User: The target is a bacterial toxin: MKYEWDSEKNEWLKEERGISFEKILFHLARGDVWKLTDHPDQENYPGQRIYFVVVEDYIYLVPHVVEKDDIFLKTIIPSRKATQAYKKEQEG

The starting nanobody, numbered sequentially, is: EVQLLESGGGEVQPGGSLRLSCAASGFDLGYSTMSWYRQAPGKQREWVSTIYPYNIIFYAESVKGRFTISRDNAKNTLYLQMSSLRAEDTAVYYCARDYEGPDGWDDDDDDYVWGQGTLVTVKP

A model of the two together, with the target as the first chain:
Amino acid sequence: MKYEWDSEKNEWLKEERGISFEKILFHLARGDVWKLTDHPDQENYPGQRIYFVVVEDYIYLVPHVVEKDDIFLKTIIPSRKATQAYKKEQEG
Amino acid sequence: EVQLLESGGGEVQPGGSLRLSCAASGFDLGYSTMSWYRQAPGKQREWVSTIYPYNIIFYAESVKGRFTISRDNAKNTLYLQMSSLRAEDTAVYYCARDYEGPDGWDDDDDDYVWGQGTLVTVKP
């Protein structure tokens, strides 16, 4: 199984959000995934799933598609609301 | 120039419905994290709902099941469909482009854009 992404998107993420697909891959390999869910909007995003990746106690949403033996990472979305839910679950 | 303009507020009876709109200009709404907030008289601004890119959606517990956030990327417009309205939903509703990221990275208010608000009044 191989991870792929758009290199231009990756450069945008580094510049605009201070995060990269390489950093996400590092945490995926460590098993730093809080949740893996189907995308809630299958009508507009069929076959997509979302990793909830933990990076330094913060949650990044990583939509992706799986084709055969490959995983294509779409983007990396920092989420304050997901982080709040993650931390609340750890308290309780 | 980045701007947000809310509309659709008004008076409604308890149990009624309203749809709020938020027209965005100066940026592509579909690639942004967008939120609705509200502020009742004498209270602090309260988060209502957030929609992330790829239509990943969160709701405040107080509105879950009654409110639906959505967007129309072709019209660059955010919506809040409100139903089963209650007196406690009376507030000025604001749409916002939220900044998302770890604390300490994200303290720059330049990334937040607010509309002027639209008043929703639920009458007895």

Model: All structures and binding outcomes here are predictions from modeled complexes, not measurements.

User: Binder Pro53 in CDR2 rests on target Ile77, and binder Glu100 in CDR3 grazes target Tyr58 and Pro78. With p.Pro53Glu and p.Glu100Asp, would the complex be more or less stable?

Model: Far more stable, as modeled, making this variant the incumbent. Glu53 keeps the Ile77 contact, forms salt bridges with target Lys9 and Arg17, and hydrogen-bonds to target Thr75. Asp100 makes a backbone hydrogen bond to target Tyr58 and meets target Ser79 and Arg80. Charge pairing probably helps, though this variant cannot separate the mutations.

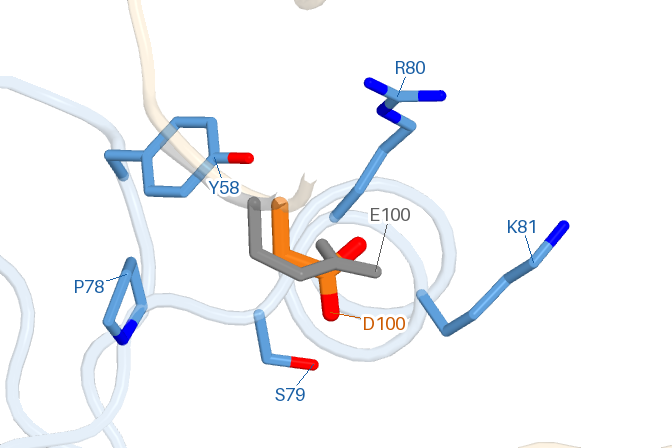
Mutation p.Glu100Asp, old side chain gray and new orange, with target Tyr58, Ser79 and Arg80 in blue. Dashes in these pictures mark polar contacts in a single prediction; the text counts only contacts that most of the models share.

User: Binder Tyr112 in CDR3 hydrogen-bonds to target Arg80. Would p.Tyr112Asp be worth keeping?

Model: Not especially; predicted binding barely changes, so the incumbent stays. Asp112 forms a salt bridge with Arg80, but hydrogen bonds from binder Glu53 and Gly101 disappear, perhaps canceling any gain.

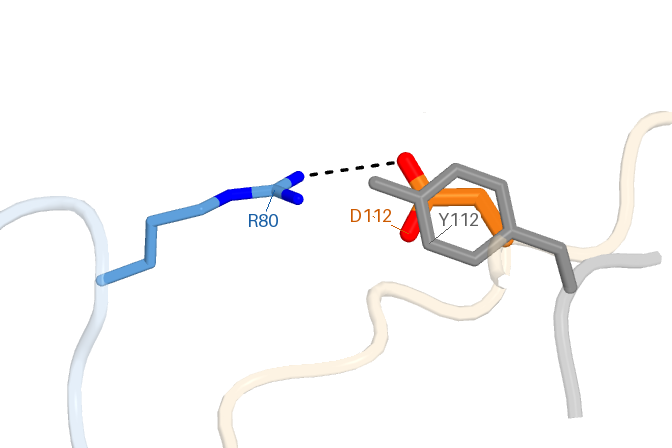
Mutation p.Tyr112Asp with target Arg80.

User: Binder Tyr54 in CDR2 lies against target Tyr45, Pro63, Lys74 and Thr75, its backbone bonding to target His39. How would you describe the impact of p.Tyr54Lys?

Model: Negative, the predictions suggest, so it is dropped. Lys54 retains only the His39 and Tyr45 contacts. Its positive charge may also be unwelcome near target Lys74.

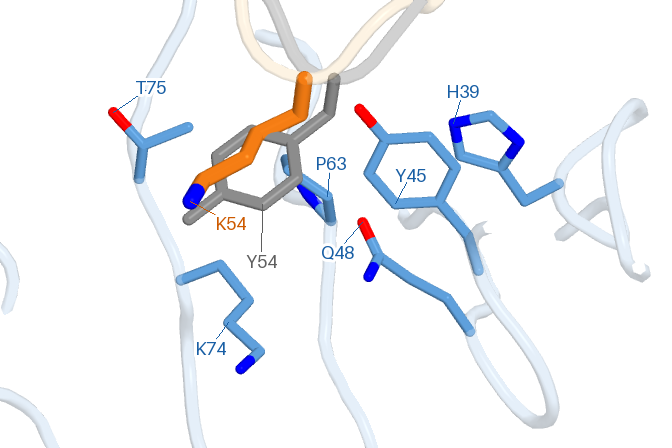
Mutation p.Tyr54Lys with target His39, Tyr45, Pro63 and Lys74.

User: In CDR2, binder Tyr52 touches target Leu61, Ile77 and Ser79, hydrogen-bonding to the last. Binder Ile56 touches target Ile50, Leu61 and Pro63. Is the p.Tyr52Phe, p.Ile56Leu variant a weaker or stronger partner?

Model: Far weaker, by prediction, and it is discarded. No reliable binding arrangement emerges. Phenylalanine lacks the bonding hydroxyl and leucine branches differently, so either seemingly mild change could spoil a close fit.

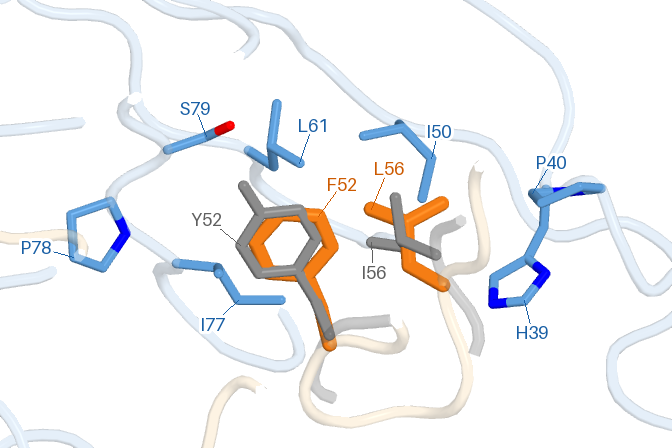
Mutations p.Tyr52Phe and p.Ile56Leu with target Ile50, Leu61, Ile77 and Ser79.

User: Binder Asp98 in CDR3 only brushes target Arg80. If we swap in p.Asp98Glu, does the binder hold on any differently?

Model: Yes, it is predicted to hold on better and becomes the incumbent. Glu98 merely grazes target Lys81, so its own contacts explain little. The benefit may be indirect, since binder framework residue Tyr37 gains a hydrogen bond to that lysine.

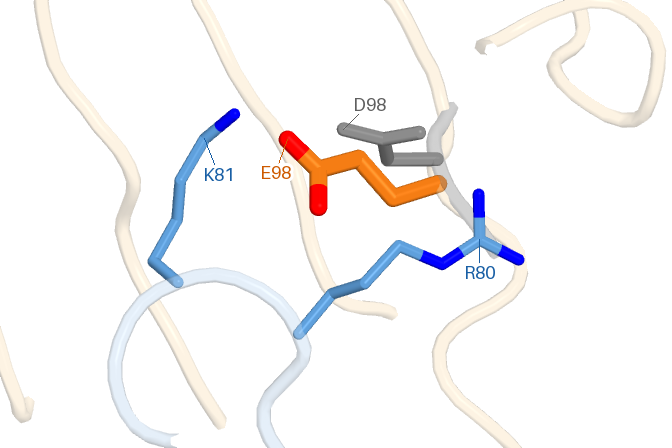
Mutation p.Asp98Glu with target Arg80 and Lys81.

User: Binder Tyr54 still touches target Tyr45, Pro63, Lys74 and Thr75, while its CDR2 neighbor Ile57 has no lasting contact. Do p.Tyr54Gln and p.Ile57Pro improve affinity?

Model: Yes, predicted affinity improves, and both carry forward. Gln54 keeps its backbone bond to target His39, still touches Pro63, and adds a hydrogen bond to target Gln48. Pro57 settles against target Pro40. The amide's bond may offset lost ring packing, and proline may stiffen the loop, but their shares are unknown.

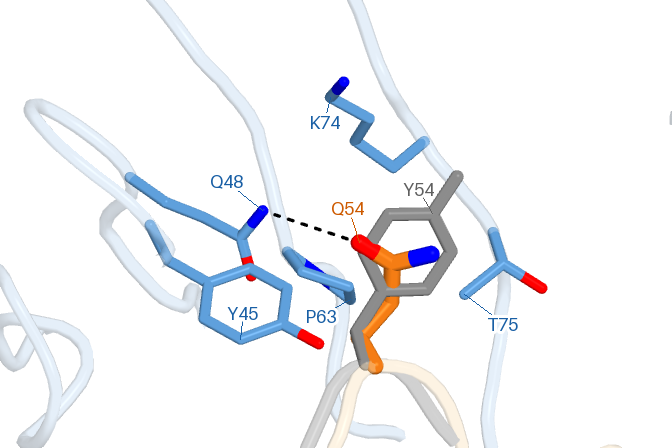
Mutation p.Tyr54Gln with target Tyr45, Gln48 and Pro63.

User: Binder Glu53 pairs with target Lys9 and Arg17 and contacts target Thr75 and Ile77. If p.Glu53Pro went in, would the complex be more or less stable?

Model: Far less stable in the model, so Glu53 stays. The variant has no dependable placement on the target. This lone change points to glutamate as an anchor, probably because proline can supply neither its salt bridges nor its hydrogen bond.

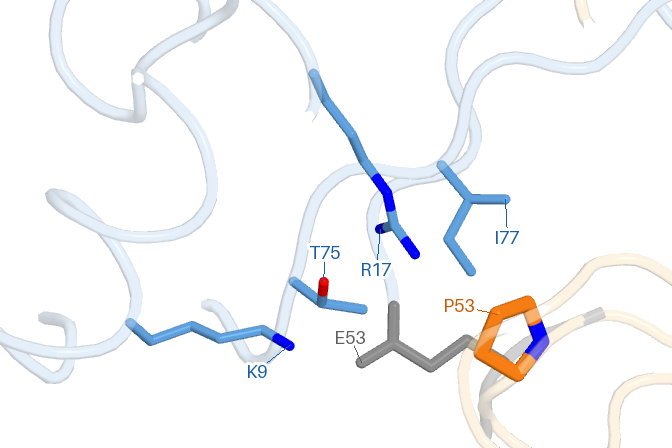
Mutation p.Glu53Pro, overlaid on the incumbent's pose, with target Lys9, Arg17, Thr75 and Ile77.

User: Binder Ile56 now nestles against target Ile50 and Pro63. Would p.Ile56Ser be worth keeping?

Model: No, predicted binding declines sharply, and no convincing complex forms. Small, polar serine probably cannot cover this hydrophobic patch as isoleucine does.

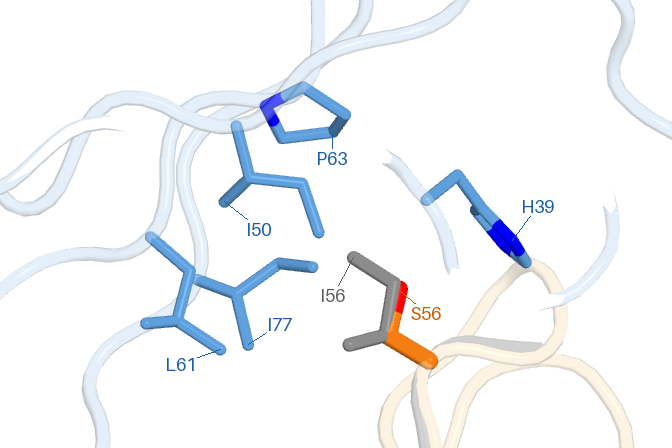
Mutation p.Ile56Ser, overlaid on the incumbent's pose, with target Ile50, Leu61 and Pro63.

User: Binder Glu53 bridges target Lys9 and Arg17, and binder Gly101 in CDR3 skims target Tyr58 and Pro78. What is the impact of p.Glu53Phe with p.Gly101Val?

Model: Strongly negative, as computed, so neither is kept. The pose is too uncertain to assign contacts. Losing the salt bridges could be enough, leaving valine's role unclear.

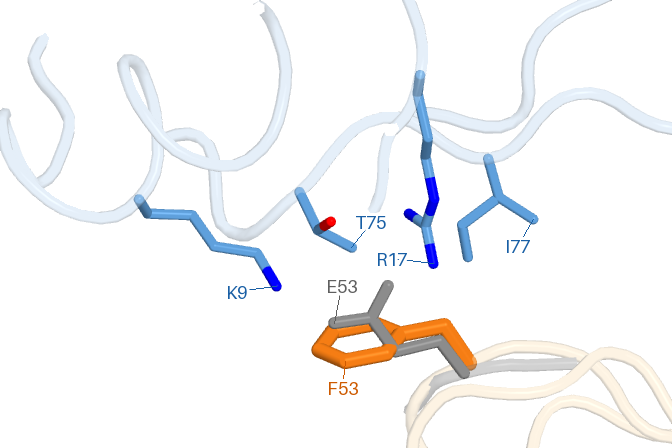
Mutation p.Glu53Phe, overlaid on the incumbent's pose, with target Lys9 and Arg17.

User: Binder Gly104 in CDR3 has no consistent target contact. Is the p.Gly104His variant a weaker or stronger partner?

Model: Stronger, it appears from the model, and it becomes the incumbent. His104 makes a backbone hydrogen bond to target Arg80, binder Glu98 gains a salt bridge to that arginine, and binder Gly101 regains its backbone bond to target Tyr58. Replacing a flexible glycine here may steady the loop in a shape that serves several contacts.

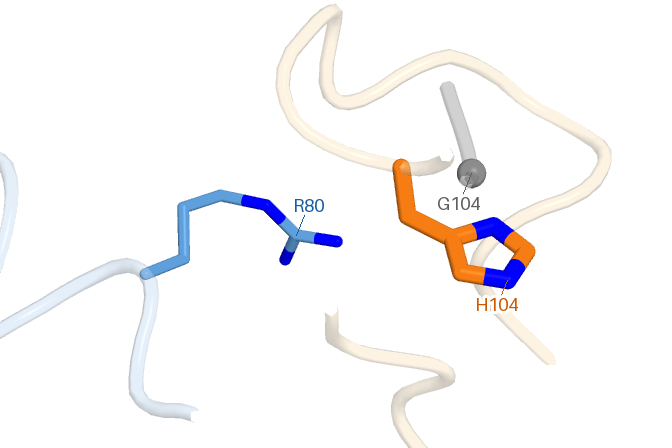
Mutation p.Gly104His with target Arg80.

User: Binder Glu98 and Gly101 thus engage target Arg80 and Tyr58. With p.Glu98Asp and p.Gly101Met, does the binder hold on any differently?

Model: Yes, its predicted hold loosens, so the incumbent stands. Asp98 keeps the salt bridge, while Met101 touches target Arg17 instead of bonding to Tyr58. Binder His104 loses its Arg80 bond. Either the shorter acid or the added bulk could be disturbing the loop.

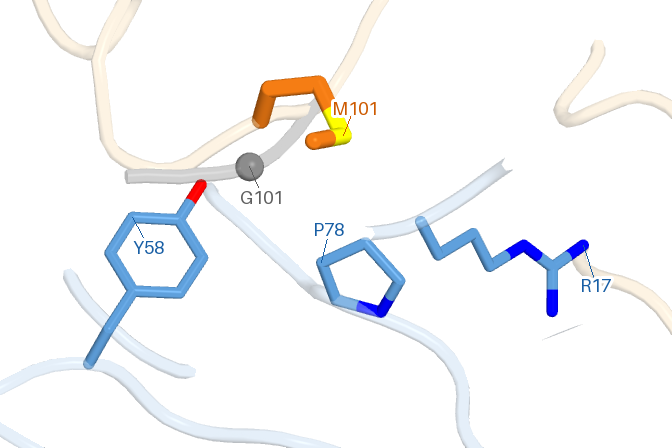
Mutation p.Gly101Met with target Arg17, Tyr58 and Pro78.

User: Binder Gly101 bonds to target Tyr58 through its backbone. Does p.Gly101Asp alone improve affinity?

Model: No, computed affinity drops, and glycine stays. Asp101 finds no stable partner, and binder Glu98 and His104 lose their bonds to target Arg80, although binder Trp105 gains one. The loop may need glycine's small size or backbone freedom here.

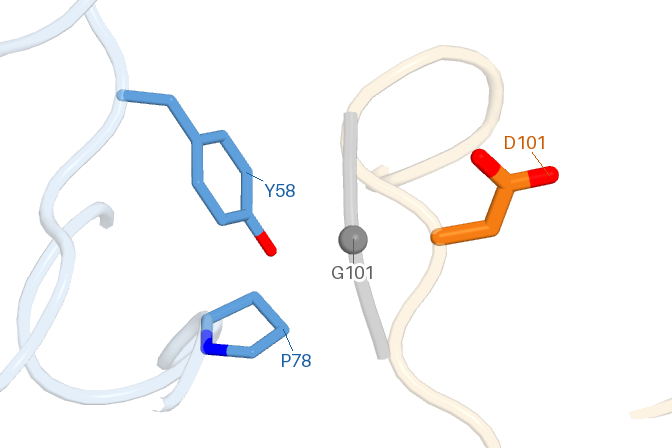
Mutation p.Gly101Asp with target Tyr58 and Pro78.

User: Binder Tyr52 contacts target Leu61, Ile77 and Ser79, and binder Gln54 contacts target His39, Gln48 and Pro63. Would p.Tyr52His with p.Gln54Tyr make the complex more or less stable?

Model: Less stable, by prediction, so both are dropped. His52 preserves the tyrosine's contacts, while Tyr54 trades the Gln48 hydrogen bond for broader packing. Binder Tyr31 and Glu53 lose hydrogen bonds to target Arg17 and Thr75, respectively. These polar losses may outweigh the packing, though neither mutation can be singled out.

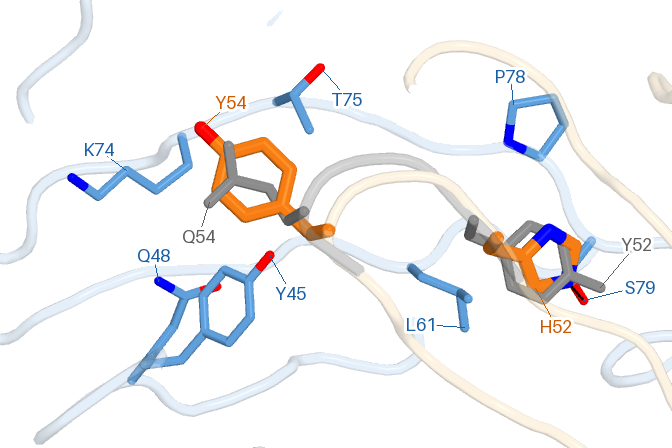
Mutations p.Gln54Tyr and p.Tyr52His with target Tyr45, Gln48, Leu61 and Ser79.

User: Binder Glu53 still pairs with target Lys9 and Arg17. With binder His104 in place, would p.Glu53Pro be worth keeping?

Model: No, predicted binding falls steeply. Pro53 makes no persistent contact, the binder shifts, and its Gln54 loses the bond to target Gln48. The added CDR3 contacts apparently cannot replace this anchor.

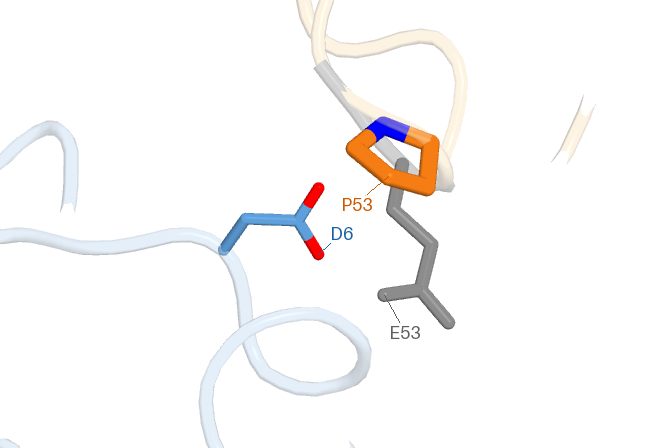
Mutation p.Glu53Pro with target Asp6, the incumbent overlaid on the new pose.

User: Binder Asp100 hydrogen-bonds to target Tyr58 and the backbone of target Arg80, while binder Asp107, also in CDR3, forms a salt bridge with Arg80. What is the impact of p.Asp100Tyr with p.Asp107Gln?

Model: Negative, as modeled, leaving the incumbent unchanged. Tyr100 leans on target Arg17, Ile77 and Pro78, and Gln107 offers Arg80 only a backbone bond. Binder Glu98 also loses its salt bridge. Together, the mutations probably weaken the acidic network around that arginine.

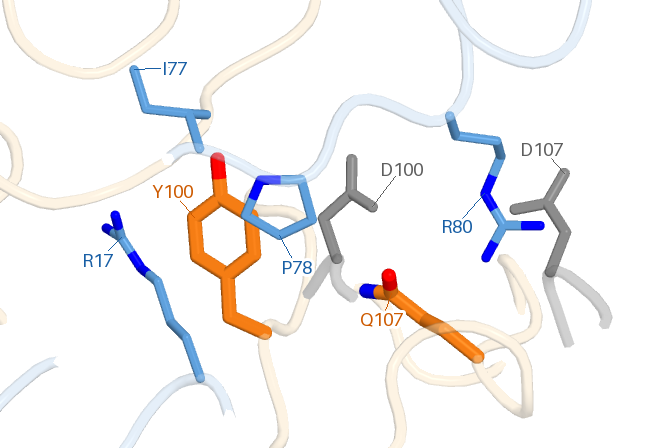
Mutations p.Asp100Tyr and p.Asp107Gln with target Arg17, Ile77, Pro78 and Arg80, the incumbent overlaid on the new pose.

User: Binder Tyr112 still hydrogen-bonds to target Arg80. Is the p.Tyr112Glu variant a weaker or stronger partner?

Model: Weaker, the predictions indicate, so tyrosine stays. Glu112 has no lasting contact, and binder Trp105 leaves target Tyr58. Aspartate here reaches Arg80 in an earlier background without benefit, so placement seems to matter more than extra negative charge.

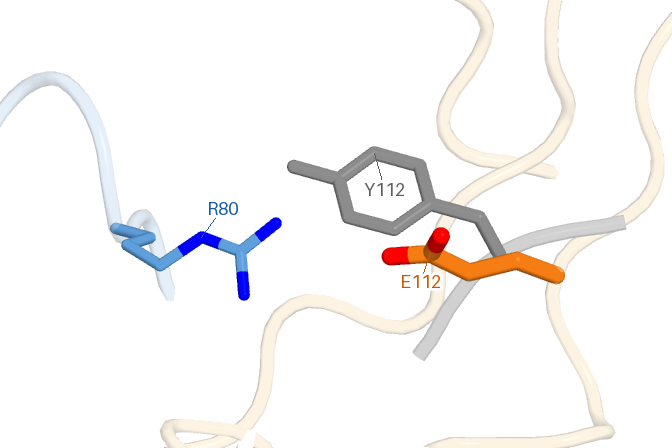
Mutation p.Tyr112Glu with target Arg80.

User: Binder Phe58 in CDR2 sits against target Phe52, Leu61, Lys81 and Ala82, and binder Asp100 bonds to target Tyr58 and Arg80. Do p.Phe58Val and p.Asp100Phe change the binder's hold?

Model: Yes, its predicted hold is far poorer, and neither is kept. Val58 loses steady contact, and Phe100 only brushes target Arg17. The variant gives up both aromatic packing and hydrogen bonds, and either loss could be responsible.

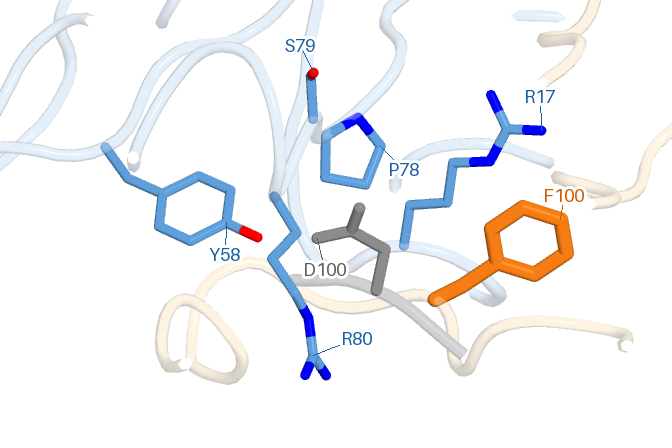
Mutation p.Asp100Phe with target Arg17, Tyr58 and Arg80.

User: Binder Glu53 pairs with target Lys9 and Arg17, and binder Gln54 bonds to target His39 and Gln48. Does p.Glu53Pro with p.Gln54Lys improve affinity?

Model: No, expected affinity drops greatly, with no trustworthy pose, so the incumbent stays. Proline alone is very damaging here, and lysine may add repulsion near target Lys74.

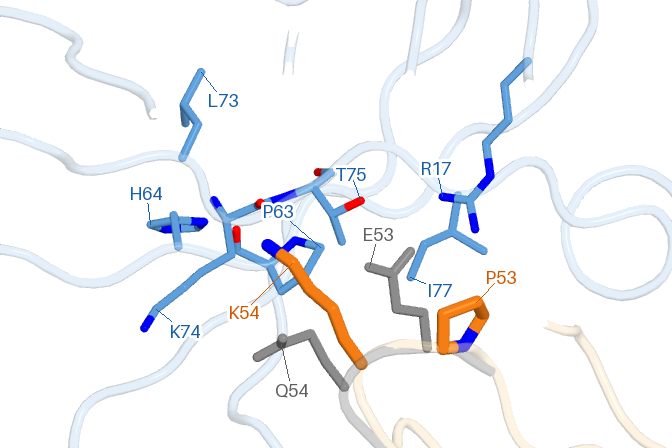
Mutations p.Gln54Lys and p.Glu53Pro, overlaid on the incumbent's pose, with target Arg17, Pro63, Lys74 and Thr75.

User: Which design comes out best, and what does this target want?

Model: The best carries p.Pro53Glu, p.Tyr54Gln, p.Ile57Pro, p.Asp98Glu, p.Glu100Asp and p.Gly104His. It is predicted to bind far better than the start, with a confidently modeled interface.

Its sequence is: EVQLLESGGGEVQPGGSLRLSCAASGFDLGYSTMSWYRQAPGKQREWVSTIYEQNIPFYAESVKGRFTISRDNAKNTLYLQMSSLRAEDTAVYYCAREYDGPDHWDDDDDDYVWGQGTLVTVKP

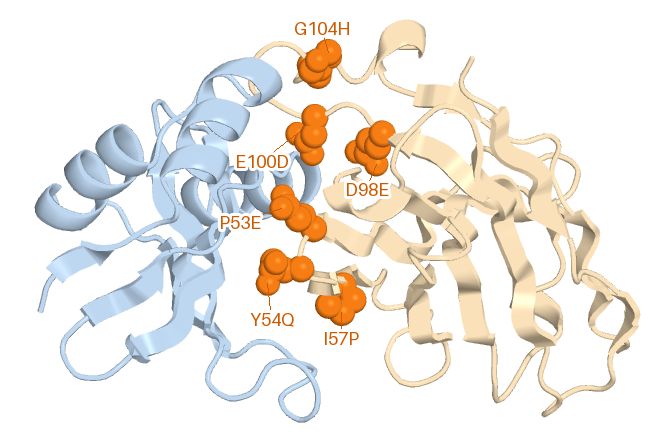
The final complex, target pale blue and binder pale orange, with side chains that differ from the start as orange spheres.

In CDR2, the predictions favor glutamate at binder position 53, facing target Lys9 and Arg17, and hydrophobic isoleucine at 56, against target Ile50 and Pro63. Binder Tyr52 and Phe58 supply aromatic packing around target Leu61, while binder Gln54 and Pro57 meet target Gln48 and Pro40, though support for these four comes from paired mutations.

In CDR3, they favor a loop gathered around target Arg80, with acids at binder positions 98, 100, 107 and 111 and hydrogen bonds from binder His104 and Tyr112. Binder Gly101, Pro102 and Trp105 fit against target Tyr58. The roles of positions 102, 105 and 111 rest on modeled contacts alone.

The predictions argue most strongly against removing the acid at binder position 53 or putting a small polar residue at 56. They also disfavor lysine at 54, side chains at 101, glutamate at 112 and, in paired variants, aromatics at 100. Negative charge appears to suit this basic surface only where the loop can present it to a partner.